Engineer: The target is the cell filamentation protein Fic from Aggregatibacter actinomycetemcomitans: MNTVNELKKVLDSKRPLDPVTTKSLQDDFMLRYNQASNAIEGNQLTLIETRVLLENGITAKGKPFKDHLDVINHREAINYLLDIVKAKESLQYRHY

The starting design is a 71-residue minibinder: MSEKLEAAGLLFQISLVNPGLIEELRKKIYKEYGISATDPDDVAKLIYDEAKKEGLDPDKVFKKHMDYLNQ

In silico complex, binder last:
Amino acid sequence: MNTVNELKKVLDSKRPLDPVTTKSLQDDFMLRYNQASNAIEGNQLTLIETRVLLENGITAKGKPFKDHLDVINHREAINYLLDIVKAKESLQYRHY
Amino acid sequence: MSEKLEAAGLLFQISLVNPGLIEELRKKIYKEYGISATDPDDVAKLIYDEAKKEGLDPDKVFKKHMDYLNQ
């Protein structure tokens, strides 16, 4: 069994996860990926500043307005990608 | 995607649901794939950087890991 399959087996042994835990993991993963990808492209916002912006709409003083827009736009792009999958599943239920 | 990217995403997910088992798996993944990232921020950066090196869209790689988390 290769290492990837071993990791899948470990994770699968913990399923199903309750919905609250699943939502918390999704939010944390999205936040960290959004911040990391933007930082690689030159964004100056820290993880905390990114979280506060996305959750509360509060901008970081002294940081570029463009950096704030890029975080928001990237979240919307990722959400659109994720929502396409959800909408496809919901439509399938309607047809049956 | 490569096994390195799959392993990184799976390790991140395991670290969130069972931190007690992570150390042995981290050592194995480091030995096999050279992944030394120990926290979620480093793994998120790794996903972006490695996907770009492979000519893949990082957002689509991230989506695959998110989809697996949702199973």
């Amino acid at each position: 069994m290769n290492t990837v399959n071993e990791l899948k087996k470990v994770l699968d042994s913990k399923r199903p996860l309750d919905p609250v835990t699943t939502k918390s993991l999704q939010d944390d993963f999205m936040l960290r990926y959004n911040q990391a990808s933007n930082a690689i492209e030159g964004n100056q916002l820290t993880l905390i500043e990114t979280r506060v912006l996305l959750e509360n709409g509060i901008t970081a003083k002294g940081k570029p307005f463009k950096d704030h827009l890029d975080v928001i736009n990237h979240r919307e792009a990722i959400n659109y990608l994720l929502d396409i999958v959800k909408a496809k599943e919901s439509l399938q239920y309607r047809h049956y | 995607m490569s096994e390195k990217l799959e392993a990184a995403g799976l390790l991140f997910q395991i670290s969130l649901v069972n931190p007690g088992l992570i150390e042995e798996l981290r050592k194995k993944i480091y030995k096999e794939y050279g992944i030394s990232a120990t926290d979620p921020d480093d793994v998120a950066k790794l996903i972006y950087d490695e996907a770009k090196k492979e000519g893949l869209d990082p957002d689509k790689v991230f989506k695959k890991h998110m989809d697996y988390l949702n199973q």

Where do they meet?

Analyst: All structures and outcomes here are computed predictions, not measurements. Binder helices 1 and 2 cover the target's Val4, Leu7 and Leu11, while helices 3 and 4 lie around its Phe29, Arg32 and Tyr33. Each variant mutates the reference, meaning the best binder so far.

Engineer: What do V17I and M66F do?

Analyst: They raise predicted affinity, and this variant becomes the reference. In helix 4, Phe66 keeps methionine's contacts with target Gln26 and Phe29 and adds Met30 and Leu82, plausibly filling a hydrophobic patch. In helix 1, Ile17 retains target Leu25 but leaves Lys14. Either mutation could drive the gain.

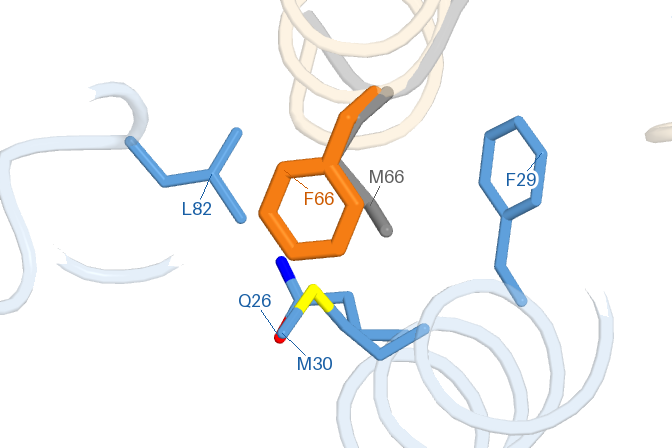
M66F, with the old side chain gray, the new one orange, and target Gln26, Phe29, Met30 and Leu82 blue. The close-ups each come from a single predicted structure, whose polar contacts are dashed; the description keeps to bonds found in a majority of the models.

Engineer: And I22V with F62L?

Analyst: That is a poorer predicted binder. The smaller Leu62 in helix 4 still meets target Phe29, Tyr33 and Ile78 but misses Met30. In helix 2, Val22 loses a glancing contact with target Leu7.

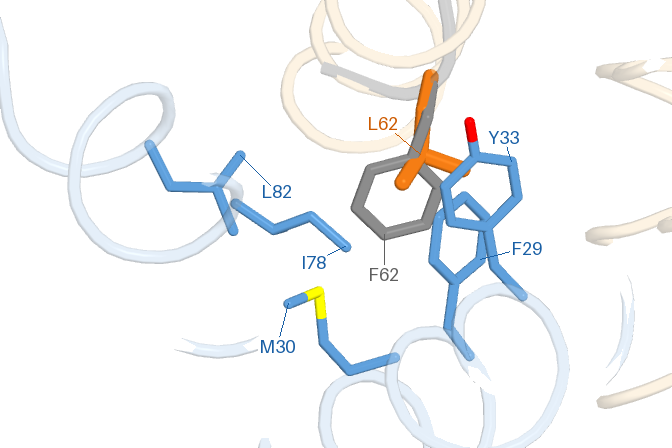
F62L beside target Phe29, Met30, Tyr33 and Ile78.

Engineer: How about L16W and Y33A?

Analyst: Predicted affinity is far lower. In helix 1, Trp16 trades target Phe29 for Ser24, Leu25 and a hydrogen bond to Asp28. Binder Ala33 gives up target Thr3, and binder Phe66 loses Phe29 and Met30, so the bulky indole may unsettle the central packing.

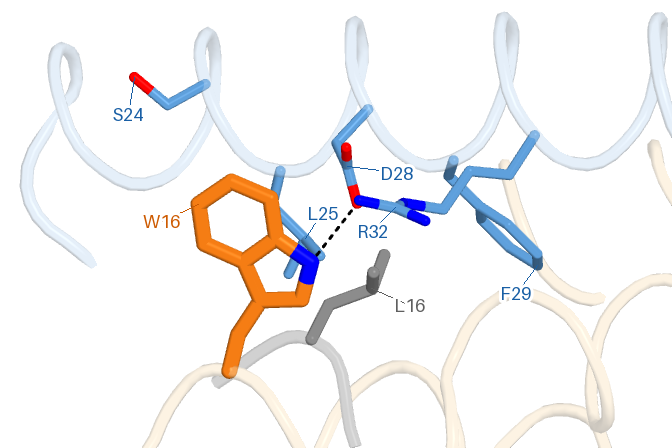
L16W with target Ser24, Leu25, Asp28 and Phe29.

Engineer: What about D59I with F66M?

Analyst: The pair is predicted to be severely damaging. Asp59 in helix 4 hydrogen-bonds to target Tyr33 and His74, which isoleucine's hydrocarbon side chain cannot do. Restoring Met66 also surrenders target Met30 and Leu82.

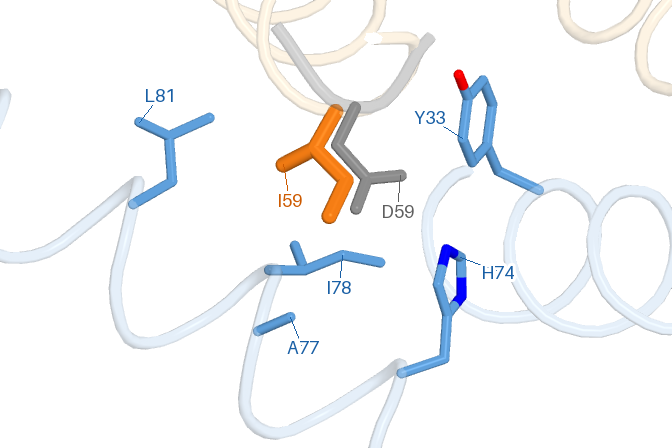
D59I near target Tyr33, His74, Ile78 and Leu81.

Engineer: And E6K plus A7D, in helix 1?

Analyst: Predicted affinity is much lower, and the binder cannot be placed reliably. Its Glu6 forms a salt bridge with target Lys8, and its Ala7 grazes Val4 and Leu7. Charge repulsion and a carboxylate beside hydrophobic residues are plausible causes.

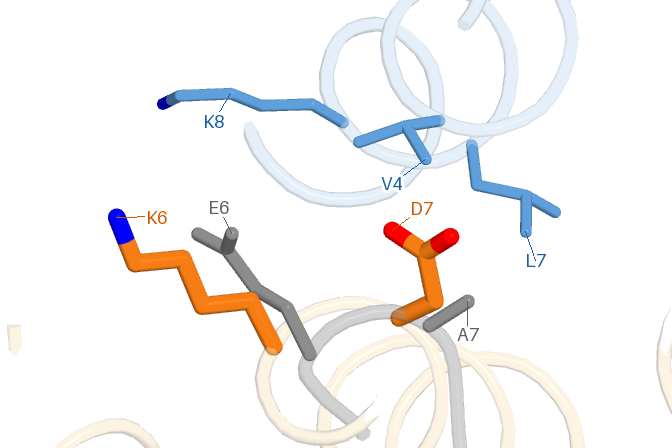
E6K and A7D with target Val4, Leu7 and Lys8.

Engineer: How does D59I fare alongside F62H?

Analyst: It makes a far poorer predicted binder. The hydrogen bonds from binder position 59 vanish again, and the more polar His62 keeps target Phe29 and Tyr33 but loses the hydrophobic Met30 and Ile78.

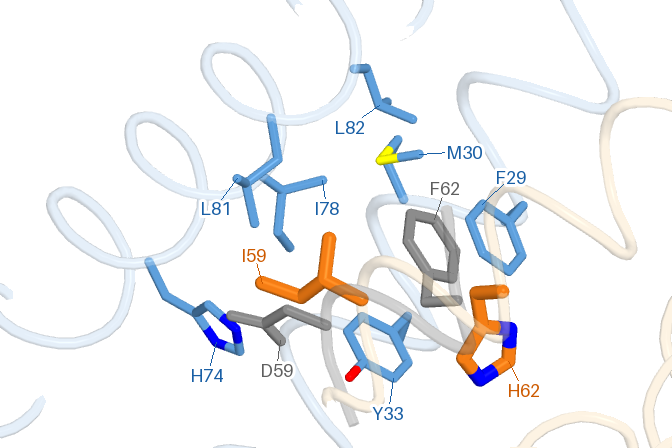
D59I and F62H among target Phe29, Met30, Tyr33, His74 and Ile78.

Engineer: What comes of F12W and Y68L?

Analyst: They are predicted to be damaging. Tyr68 in helix 4 rests against target Leu11 and Arg15 and hydrogen-bonds to Asp12 and Arg15; leucine keeps only a backbone bond to Arg15. In helix 1, Trp12 holds target Phe29 but loses Arg32.

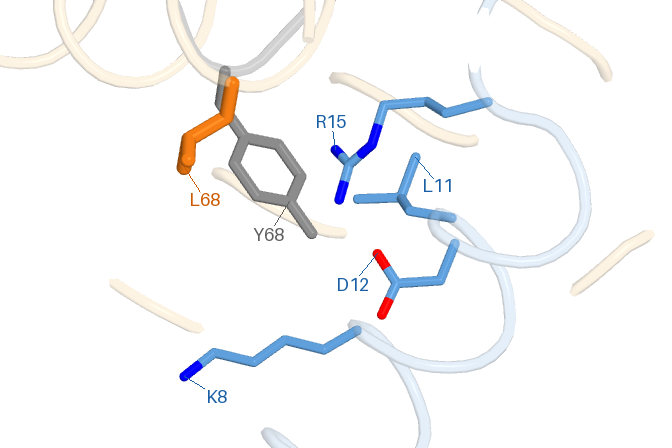
Y68L beside target Leu11, Asp12 and Arg15.

Engineer: And L25H with Y68V?

Analyst: Predicted affinity is lower. Binder Val68, lacking tyrosine's reach and hydroxyl, likewise retains just the backbone bond. In helix 2, His25 only brushes target Glu6, where leucine sits snugly.

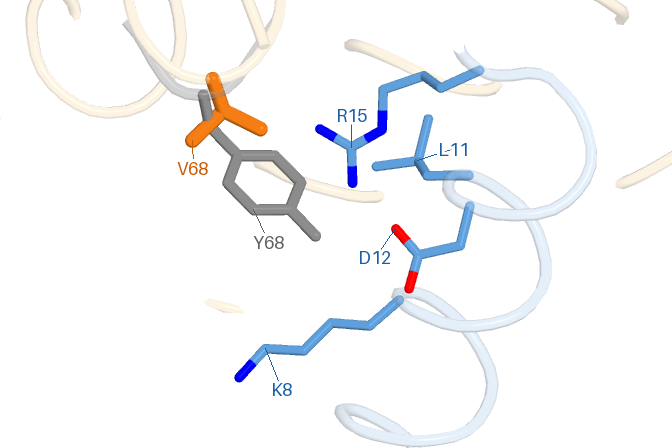
Y68V with target Leu11, Asp12 and Arg15.

Engineer: What about L16I and F62W?

Analyst: This is a much poorer predicted binder. Binder Trp62 meets the same target residues as phenylalanine, while Ile16 shifts from target Phe29 to Leu25. Crowding by the larger ring is possible, but the contacts don't explain so large a drop.

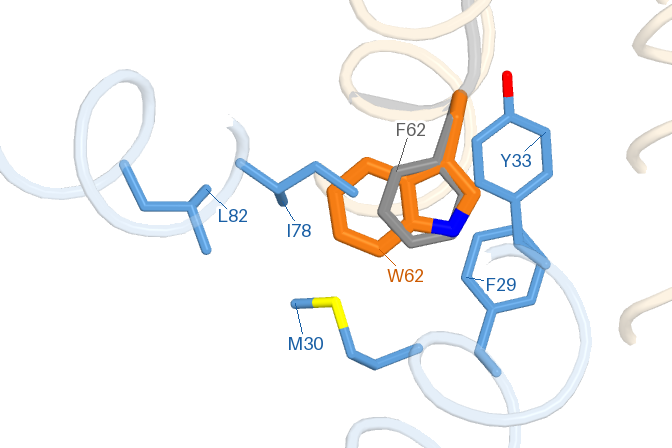
F62W among target Phe29, Met30, Tyr33 and Ile78.

Engineer: Suppose D59I is paired with K63D.

Analyst: Predicted affinity is far lower, with no dependable binding geometry. Besides removing the Asp59 carboxylate, this replaces helix 4's Lys63, whose long side chain lies on target Leu81 and Leu82. A short, charged aspartate probably suits those leucines poorly.

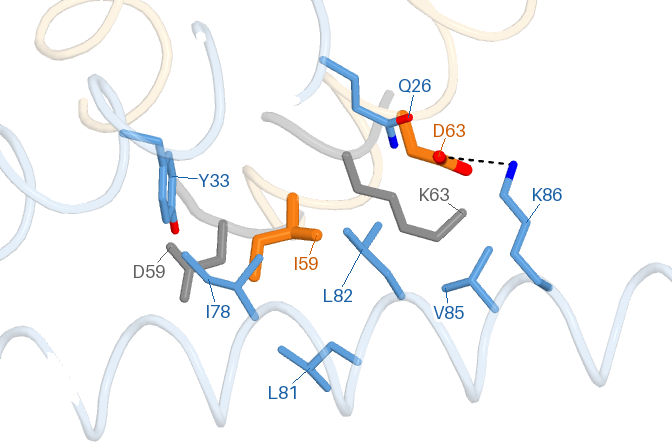
D59I and K63D with target Tyr33, Ile78, Leu81 and Leu82.

Engineer: How do E6R and D41L compare?

Analyst: Together they are predicted to be damaging. Binder Arg6 loses the salt bridge to target Lys8. In helix 3, Leu41 exchanges a salt bridge with target Arg32 for packing against Arg32, Tyr33 and Ala36. Binder Asp39 takes over that bridge, apparently without making up the losses.

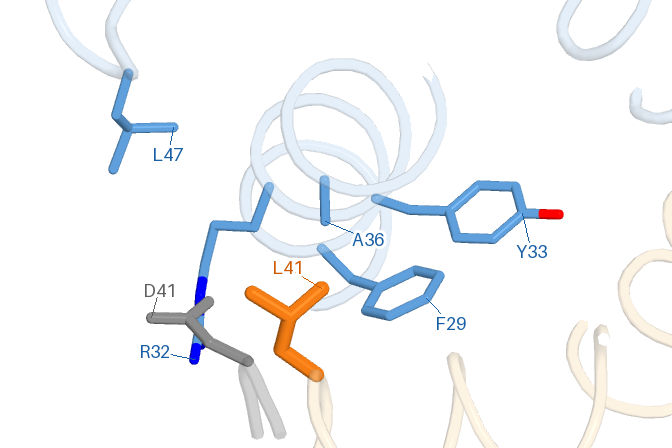
D41L near target Arg32, Tyr33 and Ala36.

Engineer: And D41T alone?

Analyst: It is predicted to be advantageous and joins the reference. Binder Thr41 hydrogen-bonds to target Arg32 in place of the salt bridge, so a small, neutral polar group seems sufficient. Why it beats aspartate is unclear from the contacts.

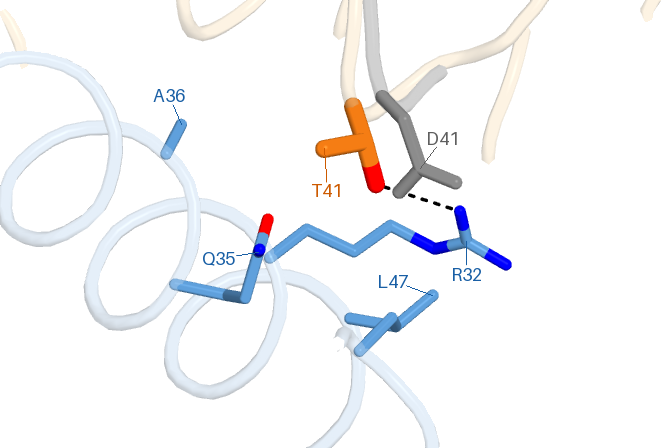
D41T beside target Arg32, Gln35 and Ala36.

Engineer: What happens with K45R and F62L?

Analyst: Predicted affinity is lower. In helix 3, Arg45 keeps target Ile40 but loses Ala36. Binder Leu62 retains target Phe29 and Tyr33 and adds Ile78, so lost contacts at that position cannot explain this result, though both variants carrying it fall behind.

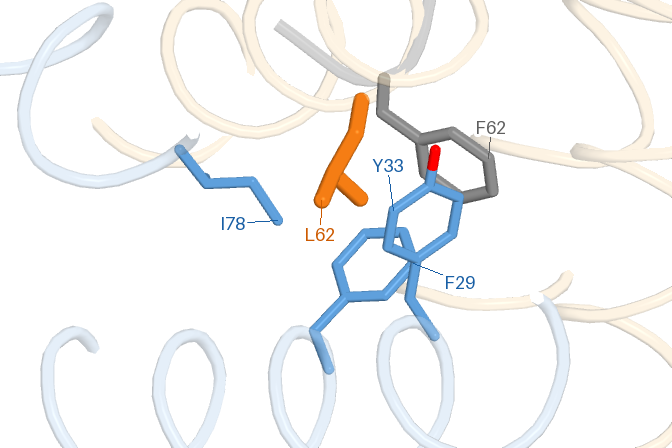
F62L with target Phe29, Tyr33 and Ile78.

Engineer: And P58L by itself?

Analyst: It is predicted to be highly damaging, leaving the binder's placement uncertain. Pro58 only skims target Tyr33, so its value may be structural, with the rigid ring shaping helix 4 just before Asp59.

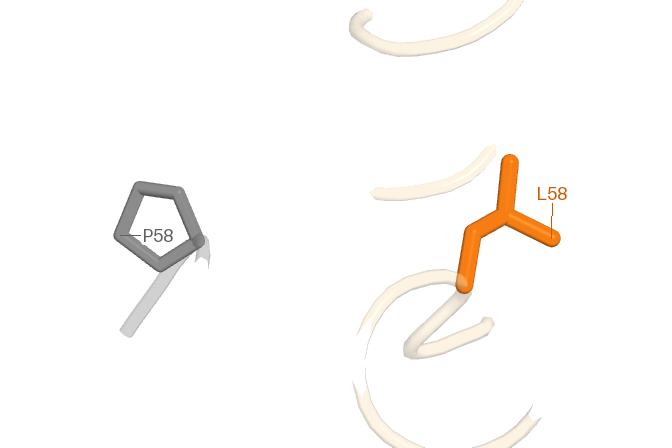
P58L, with the variant overlaid on the reference's pose.

Engineer: What about F12W together with K63D?

Analyst: That gives a far poorer predicted binder. Binder Trp12 swaps target Arg32 for Tyr33, and Asp63 keeps target Leu82 but loses Leu81. Binder Asp67 also ends up near target Glu89, where the like charges may repel.

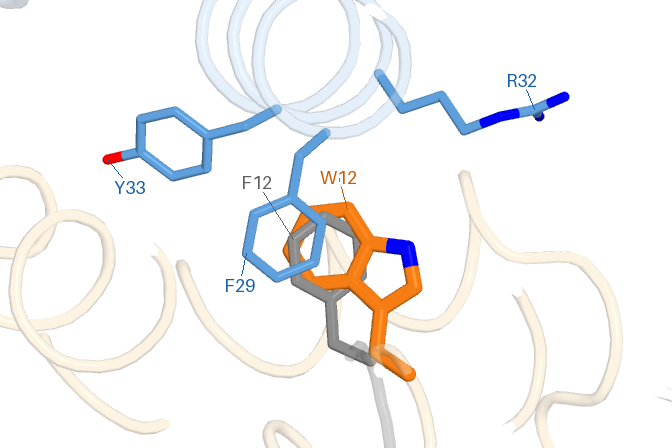
F12W beside target Phe29, Arg32 and Tyr33.

Engineer: How about I29L and I47M?

Analyst: Predicted affinity is higher, and both enter the reference. In helix 3, Met47 reaches target Tyr33, whereas isoleucine has no consistent contact. In helix 2, Leu29 loosens its hold on target Leu7. Methionine's flexible reach may be what helps, but neither mutation is tested alone.

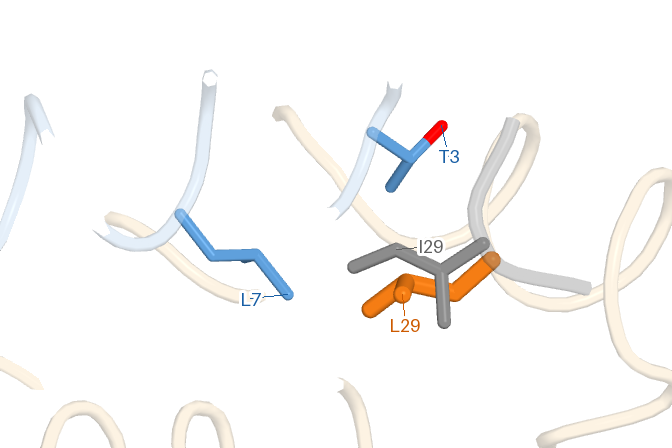
I29L near target Thr3 and Leu7.

Engineer: And Q13A with D59S?

Analyst: They are predicted to be strongly damaging. In helix 1, Ala13 loses target Leu11 and Phe29. Binder Ser59, although polar, makes none of aspartate's hydrogen bonds to target Tyr33 and His74, perhaps because it is shorter and uncharged.

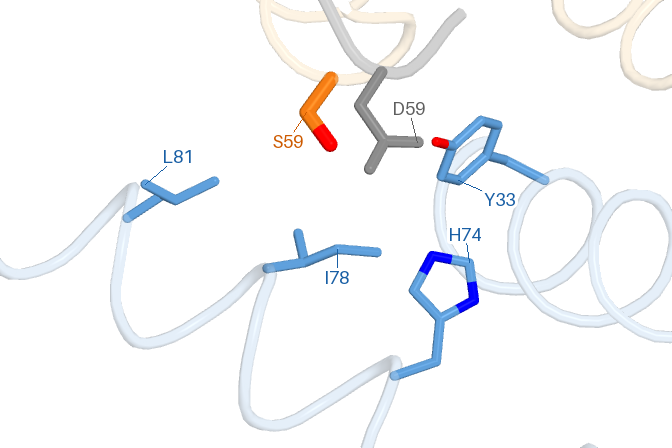
D59S with target Tyr33, His74, Ile78 and Leu81.

Engineer: What do T41D and Y68W do?

Analyst: They are predicted to be tolerated, with affinity about unchanged, so the reference stays. Binder Asp41 regains its salt bridge to target Arg32. Binder Trp68 preserves the packing on target Leu11 and Arg15 without the Asp12 hydrogen bond, suggesting that the ring matters most, though the mutations could offset each other.

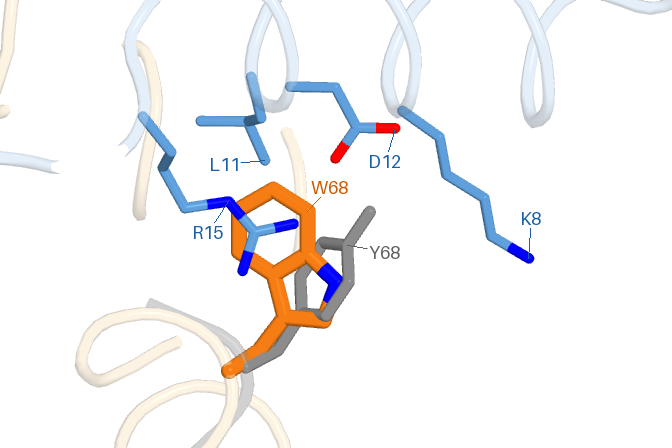
Y68W beside target Leu11, Asp12 and Arg15.

Engineer: Which design is best overall?

Analyst: The one carrying V17I, I29L, D41T, I47M and M66F, a far better predicted binder than the start, with a confidently modelled interface: MSEKLEAAGLLFQISLINPGLIEELRKKLYKEYGISATDPTDVAKLMYDEAKKEGLDPDKVFKKHFDYLNQ

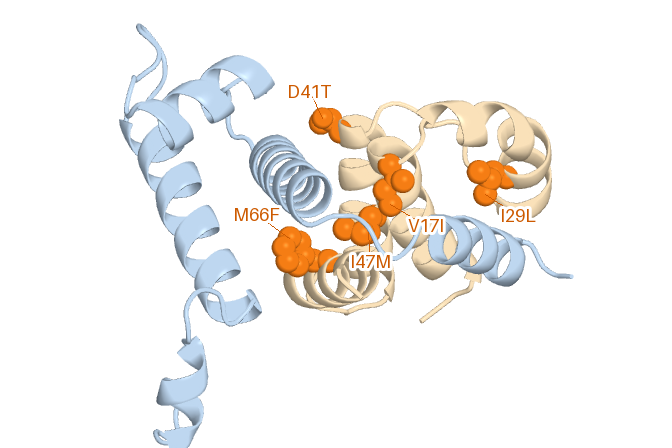
The final complex, with the target pale blue, the binder pale orange and the mutated side chains as orange spheres.

Engineer: What does this target want from a binder?

Analyst: The predictions favor hydrophobic cover around target Phe29, Met30 and Tyr33, supplied by binder Phe12, Leu16, Met47, Phe62 and Phe66. They also favor matched polar partners: binder Asp59 for target Tyr33 and His74, Thr41 for target Arg32, and Glu6 for target Lys8. Helix 4 does best with proline at 58, lysine's long chain at 63 and an aromatic ring at 68.

They disfavor binders with tryptophan at 12, 16 or 62, leucine or histidine at 62, positive charge at 6, aspartate at 7 or 63, or lost hydrogen bonds at 59. Only D41T and P58L appear as single mutations, so the other preferences are inferred from pairs.